Fitting a Minibinder to an FG-GAP Repeat Protein

A site that mixes aromatic rings, acidic side chains and loops poses a chemical problem: a binder must cover the greasy patches without stranding polar groups away from water. The target here, an FG-GAP repeat protein from Acidobacteriota, presented such a surface to a 70-residue helical minibinder. All structures and binding effects below are model predictions, and experiments might show something different.

Target sequence: MNIKRMLFLMACLLLGVPTWGGHTLTAQEQKVLQNWLAHHPEYRIATDEDCDCADDIRQMKAGWDGAWKPVPDYHPYTATGDFNGDGVEDFAVVVIERSKQENNFALVVFNGPFKSETASPAFMQSGLDLKYQGLFYGPPRPKPYRLLLGRFESDSGVVLIPHGRGYKLSD

Starting binder: MKDYRKMSLEELFEEFKRLAERVDADFDPDKVDEMAEVLKEMAKHDDPNNAGLLYLRGKKLKALLRRASQ

Backbone model:
């Protein structure tokens, strides 16, 4: 066995391949989310239908040649990625406050690693209206990849900027 | 005539924005075609994590291209 080849394989395993951002939670992330929801019965998970953006979901999944690549598992209210730049996967979800009829969306962000189901959110903001908006993880301005909250009716959006142990919303 | 292939992703991002503002103010099918070339070049810089940005701009461009074909 070539020593250089073995060291390369060990380095890949130890460092981990940087995760691409996605719209599907891992099994451990799902457990963290479900534990949090069990302790916060005033909220339910937001679904694709809550977005009122079915056409945008279809187009994100289908792709358009020369413009954007297909994202077959796109969901507007789930995103994963390294939102704070610490090399560990984080995740975000949108939840709905059951008792409200308007401005009832909340954005909830959990920072990894997830060694326990009892993780608390690093960021949460309630009282939002997120119809026609979706979560993305990708190249912003400036260059480090961040969590984006994008408005489907425009090319503008809000960036979650690391701040202390959590985040703040950009202007 | 600009050579979009020589632009950085940041330059392409700003160029798309500039063209979009001009088209919003005064619709011009030739400028819509330029926007399409800029977006195509942005997509070549892309990895899977650019999909959201490219989608939002591609949606706008698709609507403008449909209008330009009328």
């Amino acid at each position: 066995m070539n020593i250089k080849r073995m060291l390369f394989l060990m380095a890949c395993l130890l460092l981990g391949v940087p995760t691409w951002g996605g719209h599907t939670l891992t099994a451990q992330e799902q457990k963290v989310l479900q534990n949090w929801l069990a302790h916060h019965p005033e909220y339910r998970i937001a679904t694709d239908e809550d977005c009122d953006c079915a056409d945008d979901i279809r187009q994100m999944k289908a792709g358009w040649d020369g413009a954007w690549k297909p994202v077959p598992d796109y969901h507007p209210y789930t995103a994963t990625g390294d939102f704070n730049g610490d090399g560990v996967e984080d995740f975000a979800v949108v939840v709905i406050e059951r008792s409200k009829q308007e401005n009832n969306f909340a954005l909830v962000v959990f920072n990894g690693p997830f060694k326990s189901e009892t993780a608390s959110p690093a960021f949460m903001q309630s009282g939002l209206d997120l119809k026609y908006q979706g979560l993305f993880y990708g190249p912003p301005r400036p260059k480090p990849y961040r969590l984006l909250l994008g408005r489907f009716e425009s090319d503008s959006g809000v960036v979650l900027i690391p701040h202390g142990r959590g985040y703040k919303l950009s202007d | 005539m600009k050579d979009y292939r020589k632009m950085s992703l940041e330059e392409l991002f700003e160029e798309f924005k500039r063209l979009a503002e001009r088209v919003d103010a005064d619709f011009d099918p030739d400028k819509v075609d330029e926007m399409a070339e800029v977006l195509k070049e942005m997509a070549k810089h892309d990895d899977p994590n650019n999909a959201g940005l490219l989608y939002l701009r591609g949606k706008k461009l698709k609507a403008l291209l449909r209008r330009a074909s009328q």

Each candidate was made by editing the incumbent, the best design up to that point, and was then compared with it.

Candidate 1. On a first pass, L56E/R57I seemed to hurt predicted binding badly. In the binder's third helix, Leu56 had rested against target Phe152, and Arg57 had formed a salt bridge with target Asp155. The variant could not be placed reliably. Adding an acid while removing a positive charge near Asp155 was plausibly unfavorable, but neither edit was tested alone.

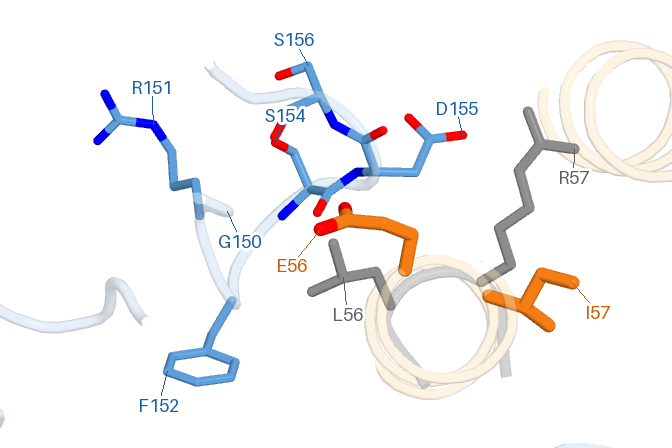
L56E/R57I laid onto the earlier design's pose near target Phe152 and Asp155, with old side chains in gray, new ones in orange and target residues in blue. The close-ups each come from a single predicted structure, whose polar contacts are dashed; the text follows the consensus of the predictions, so the two can differ.

Candidate 2. L54M likely made the binder neither tighter nor looser than the incumbent. Leu54, in the third helix, had lain against target Trp68. The flexible methionine kept that contact and also reached target Ala67, without evident benefit, so leucine stayed.

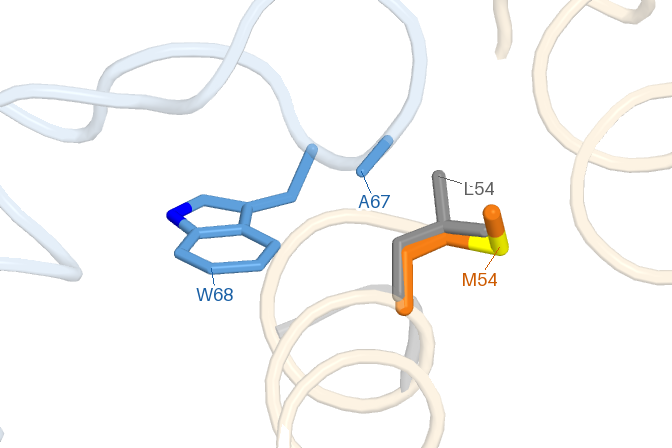
L54M beside target Ala67 and Trp68.

Candidate 3. The Y55M variant was predicted to bind about as tightly as the incumbent. Tyr55, in the third helix, had hydrogen-bonded to target Asp56 and contacted target Gln59, Met60, Trp68 and Phe152. Methionine kept Met60 and Trp68 and reached target Val71, Tyr74 and Phe136. The pose shifted, and binder Asp47 lost its hydrogen bond to target Tyr145. New nonpolar contacts may have offset the polar losses.

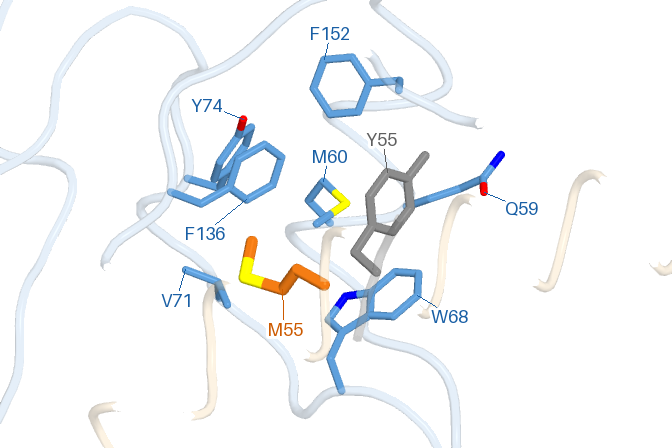
Y55M among target Met60, Trp68, Val71, Tyr74 and Phe136.

Candidate 4. With L54W, predicted binding weakened. Binder Leu54 had met target Trp68, but the model gave no dependable placement for the tryptophan variant. Since methionine had been tolerated here, the large, rigid indole may have been too bulky.

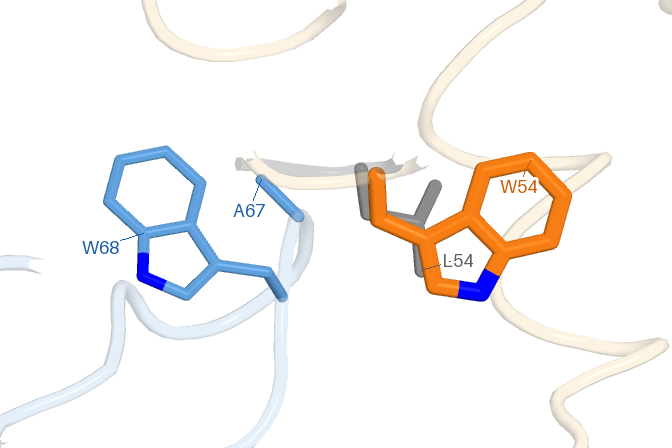
L54W near target Ala67 and Trp68.

Candidate 5. At first look, L56V/L61K seemed to damage predicted binding severely. Both positions lay in the third helix, where Leu56 had contacted target Phe152 and Leu61 had only grazed target Trp64. The variant's pose was uncertain, so contacts could not explain the loss or assign it to either edit.

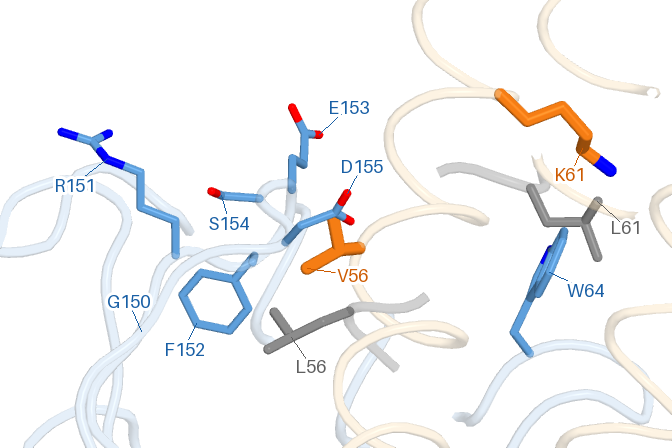
L56V/L61K near target Trp64, Phe152 and Asp155.

Candidate 6. E10L/P48S likely left affinity where it was. In the first helix, Glu10 had brushed target Arg141, and leucine brushed target Pro140 instead. In a binder loop, serine retained only a trace of Pro48's contact with target Trp20. Neither original contact appeared essential.

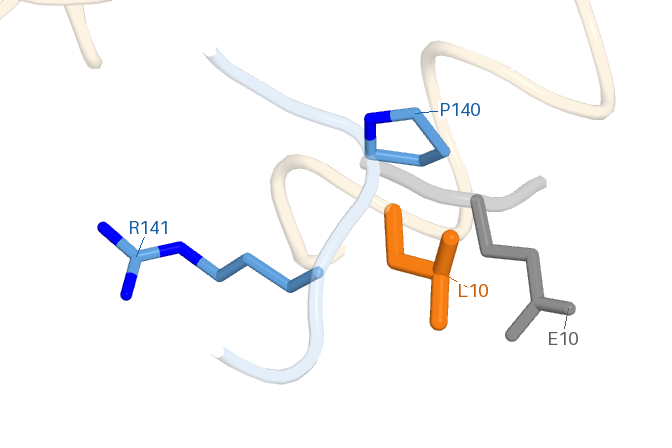
E10L beside target Pro140 and Arg141.

Candidate 7. The E10A variant matched the incumbent in predicted binding. Alanine gave up the glutamate's faint contact with target Arg141 for an equally faint one with target Pro142. Opposite charges can attract, but this marginal pairing apparently contributed little.

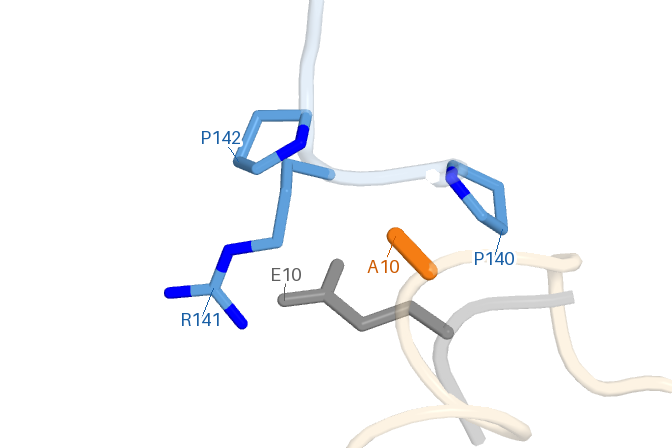
E10A near target Pro140, Arg141 and Pro142.

Candidate 8. With L39Q, predicted binding improved greatly. Leu39, in the second helix, had rested against target Ala67. Glutamine preserved that contact and added a hydrogen bond to the Ala67 backbone. Loops often leave backbone groups available for pairing, and an amide can satisfy one where leucine cannot, which probably explained the gain. This design became the incumbent.

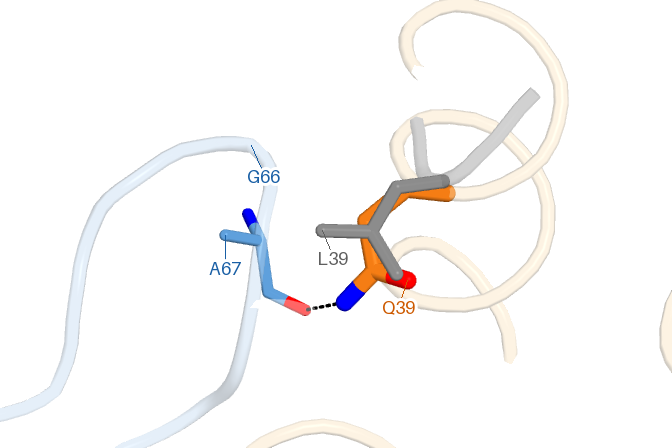
L39Q beside target Gly66 and Ala67.

Candidate 9. A quick assessment of N49S suggested no change in predicted binding. Asn49, in the loop before the binder's third helix, had lain against target Tyr137 and Tyr145. The smaller serine touched both as well, so the amide seemed dispensable.

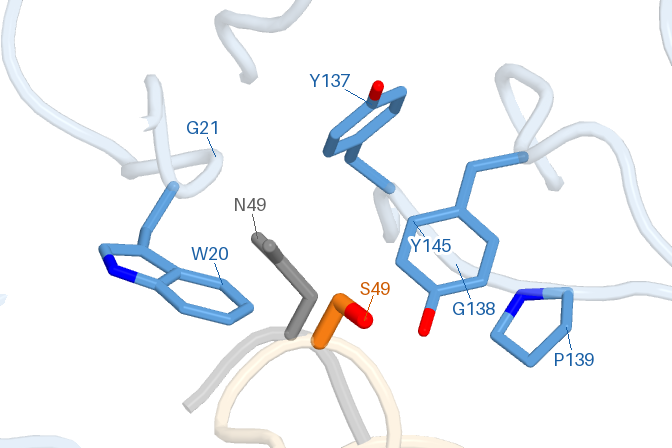
N49S near target Tyr137 and Tyr145.

Candidate 10. N49F likely made binding neither stronger nor weaker. Phenylalanine kept the asparagine's contacts with target Tyr137 and Tyr145 and added target Trp20. Elsewhere, binder Glu10 formed a salt bridge with target Arg141, and binder Leu56 reached target Phe136. The contacts did not explain why these additions brought no advantage.

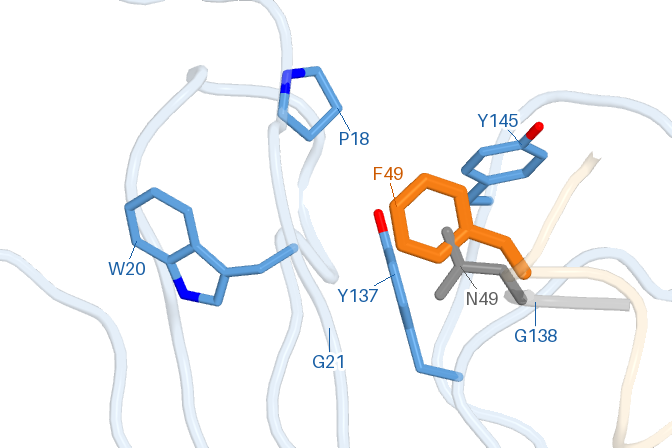
N49F among target Trp20, Tyr137 and Tyr145.

Candidate 11. The F13P variant was computed to bind about as well as the incumbent. Phe13, in the first helix, had contacted target Pro139 and Arg141. Proline met target Pro140 instead, while binder Leu53 gained contact with target Leu148. The aromatic ring appeared replaceable, although proline generally strains a helix, and Phe13 stayed.

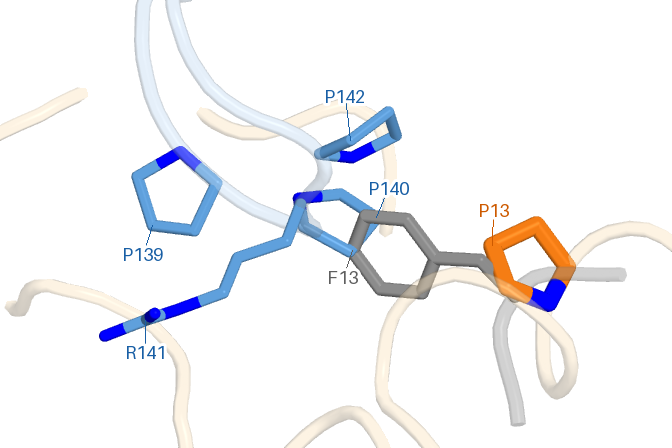
F13P beside target Pro139, Pro140 and Arg141.

Candidate 12. With A51L/Y55K, modelled binding weakened. In the third helix, Ala51 had skimmed target Met60, Lys69 and Val71, whereas leucine met target Pro139. Lysine lost Tyr55's hydrogen bonds to target Asp56 and Gln59 and lay among target Met60, Trp68, Val71 and Phe136. The pose shifted, separating binder Leu56 from target Phe152 and breaking binder Lys59's hydrogen bond to that residue's backbone. A charge in such greasy surroundings may have been costly, though the leucine could also have contributed.

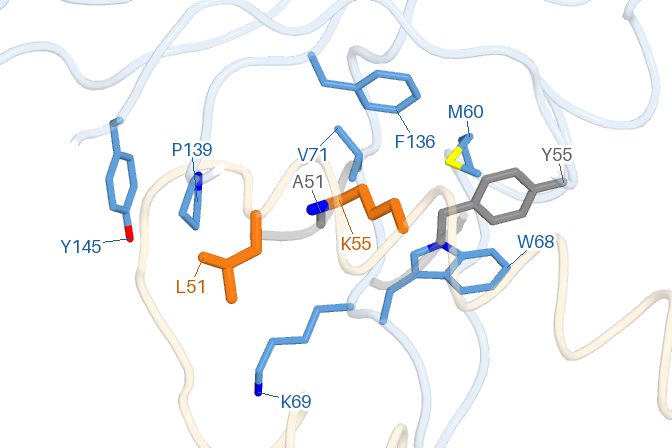
A51L/Y55K near target Met60, Trp68, Val71, Phe136 and Pro139.

Candidate 13. On a quick pass, Q39T/N49S seemed to hurt predicted binding sharply. Threonine still touched target Ala67 but lacked Gln39's hydrogen bond to its backbone. Ser49 kept target Tyr145 and lost Tyr137. Because N49S alone had been neutral on this same incumbent, Q39T was the likely cause: threonine is polar, but was probably too short to make the bond.

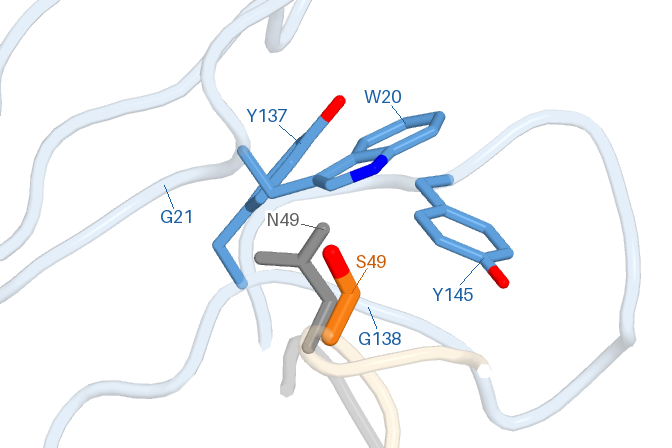
N49S near target Tyr137, Gly138 and Tyr145.

Candidate 14. G52Y/K59Y likely made a much looser binder. In the third helix, Gly52 had scarcely reached target Met60 and Phe136, while Lys59 had formed a salt bridge with target Asp56 and a hydrogen bond to the target's Phe152 backbone. No trustworthy pose emerged. Tyrosine cannot replace lysine's charge, a plausible liability, but the two edits were not separated.

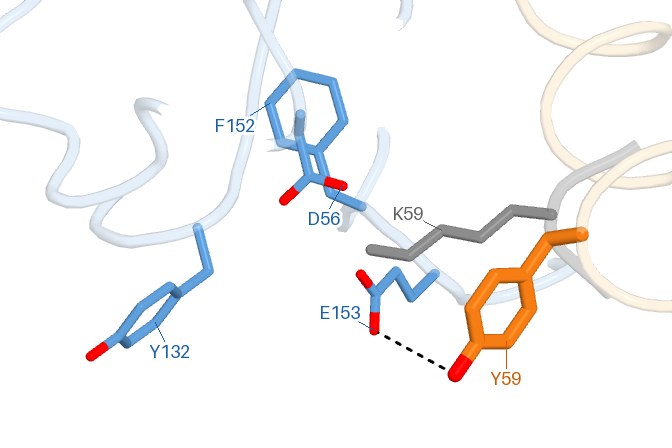
K59Y near target Asp56 and Phe152.

Candidate 15. The G52W variant was predicted to bind more tightly than the incumbent. Where glycine had made only glancing contacts, tryptophan spread across target Phe136, Leu148, Gly150, Arg151 and the Asp155 to Gly157 stretch, and hydrogen-bonded to the Arg151 backbone. Binder Glu10 gained contact with target Arg141, while binder Asp47 lost its packing against target Tyr145. The indole apparently filled unused space while supplying a hydrogen-bond donor. This design became the incumbent.

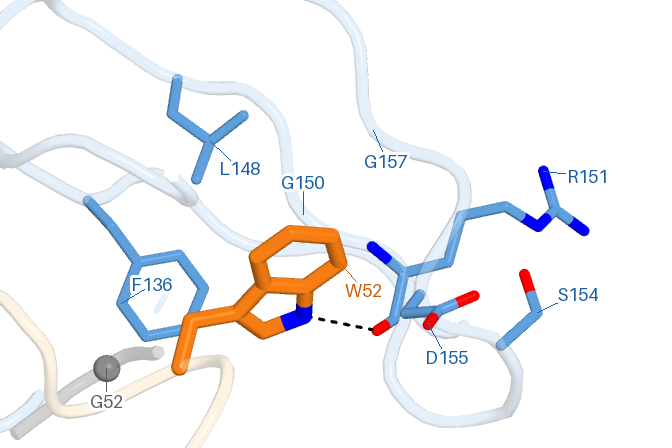
G52W among target Phe136, Leu148, Gly150, Arg151 and Asp155.

Candidate 16. With N49G/L56V, predicted binding improved. Glycine reduced the binder loop's contacts with target Tyr137, Gly138 and Tyr145 to light touches. Valine kept Leu56's contacts with target Phe152 and Asp155 and added target Ser154. A more pliable loop or a snugger fit might have helped, but neither edit was isolated. Valine had also appeared in the much weaker candidate 5, so its effect there probably reflected L61K or the different background. Both edits were carried forward.

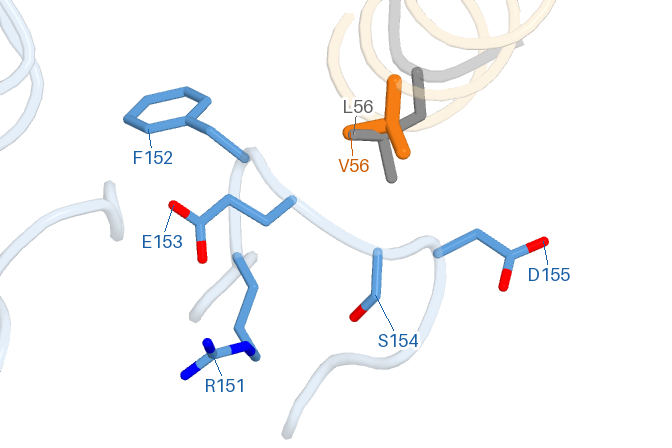
L56V beside target Phe152, Ser154 and Asp155.

Candidate 17. A quick look at E10V/K44E suggested unchanged predicted binding. Valine traded Glu10's faint contact with target Arg141 for packing against target Pro142. Position 44, in the second helix, made no consistent target contact with either charge. Neither edit was kept.

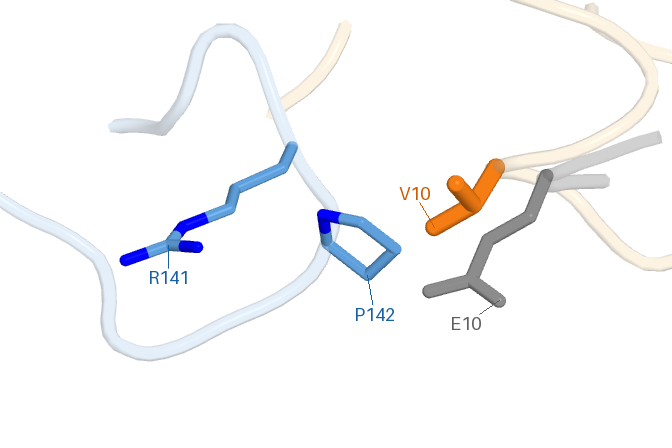
E10V near target Arg141 and Pro142.

The best design overall was candidate 16, carrying L39Q/N49G/G52W/L56V. It was predicted to bind far better than the starting binder, and its interface was modelled with confidence.

Final binder: MKDYRKMSLEELFEEFKRLAERVDADFDPDKVDEMAEVQKEMAKHDDPGNAWLLYVRGKKLKALLRRASQ

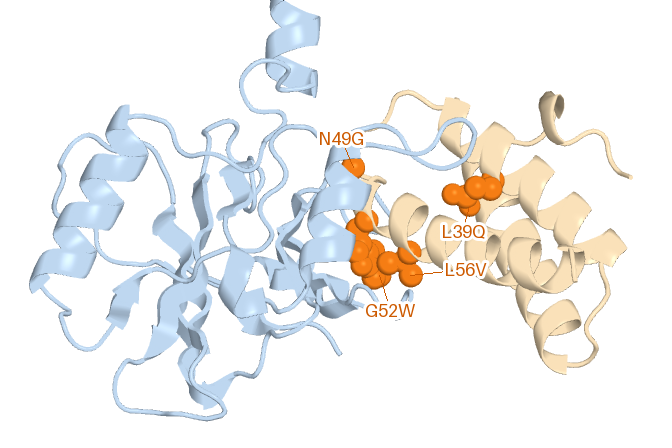
The whole final complex, with the target in pale blue, the binder in pale orange and side chains that differ from the start as orange spheres.

For this target, the predictions favored side chains that combined packing with a hydrogen bond to the target's backbone. At binder position 39, that meant glutamine, long and polar enough to pair with target Ala67. At position 52, it meant tryptophan, covering target Phe136 and Leu148 while bonding to target Arg151.

The third helix carried most of the remaining modelled interface. Binder Tyr55 joined the target's Met60 and Trp68 patch to polar Asp56 and Gln59, though methionine was tolerated. A compact hydrophobe at position 56 lay against target Phe152. Binder Arg57 and Lys59 paired with target Asp155 and Asp56, respectively, and seemed worth preserving, although each was only replaced alongside another edit. Binder positions 10, 13 and 49 were permissive, with glycine at 49 favored in combination with Val56.

The predictions argued against threonine at binder position 39 and tryptophan at 54. Less certainly, because the evidence came from paired edits, they argued against an acid at 56, lysine at 55 or 61, and removing the positive charges that faced the target's aspartates.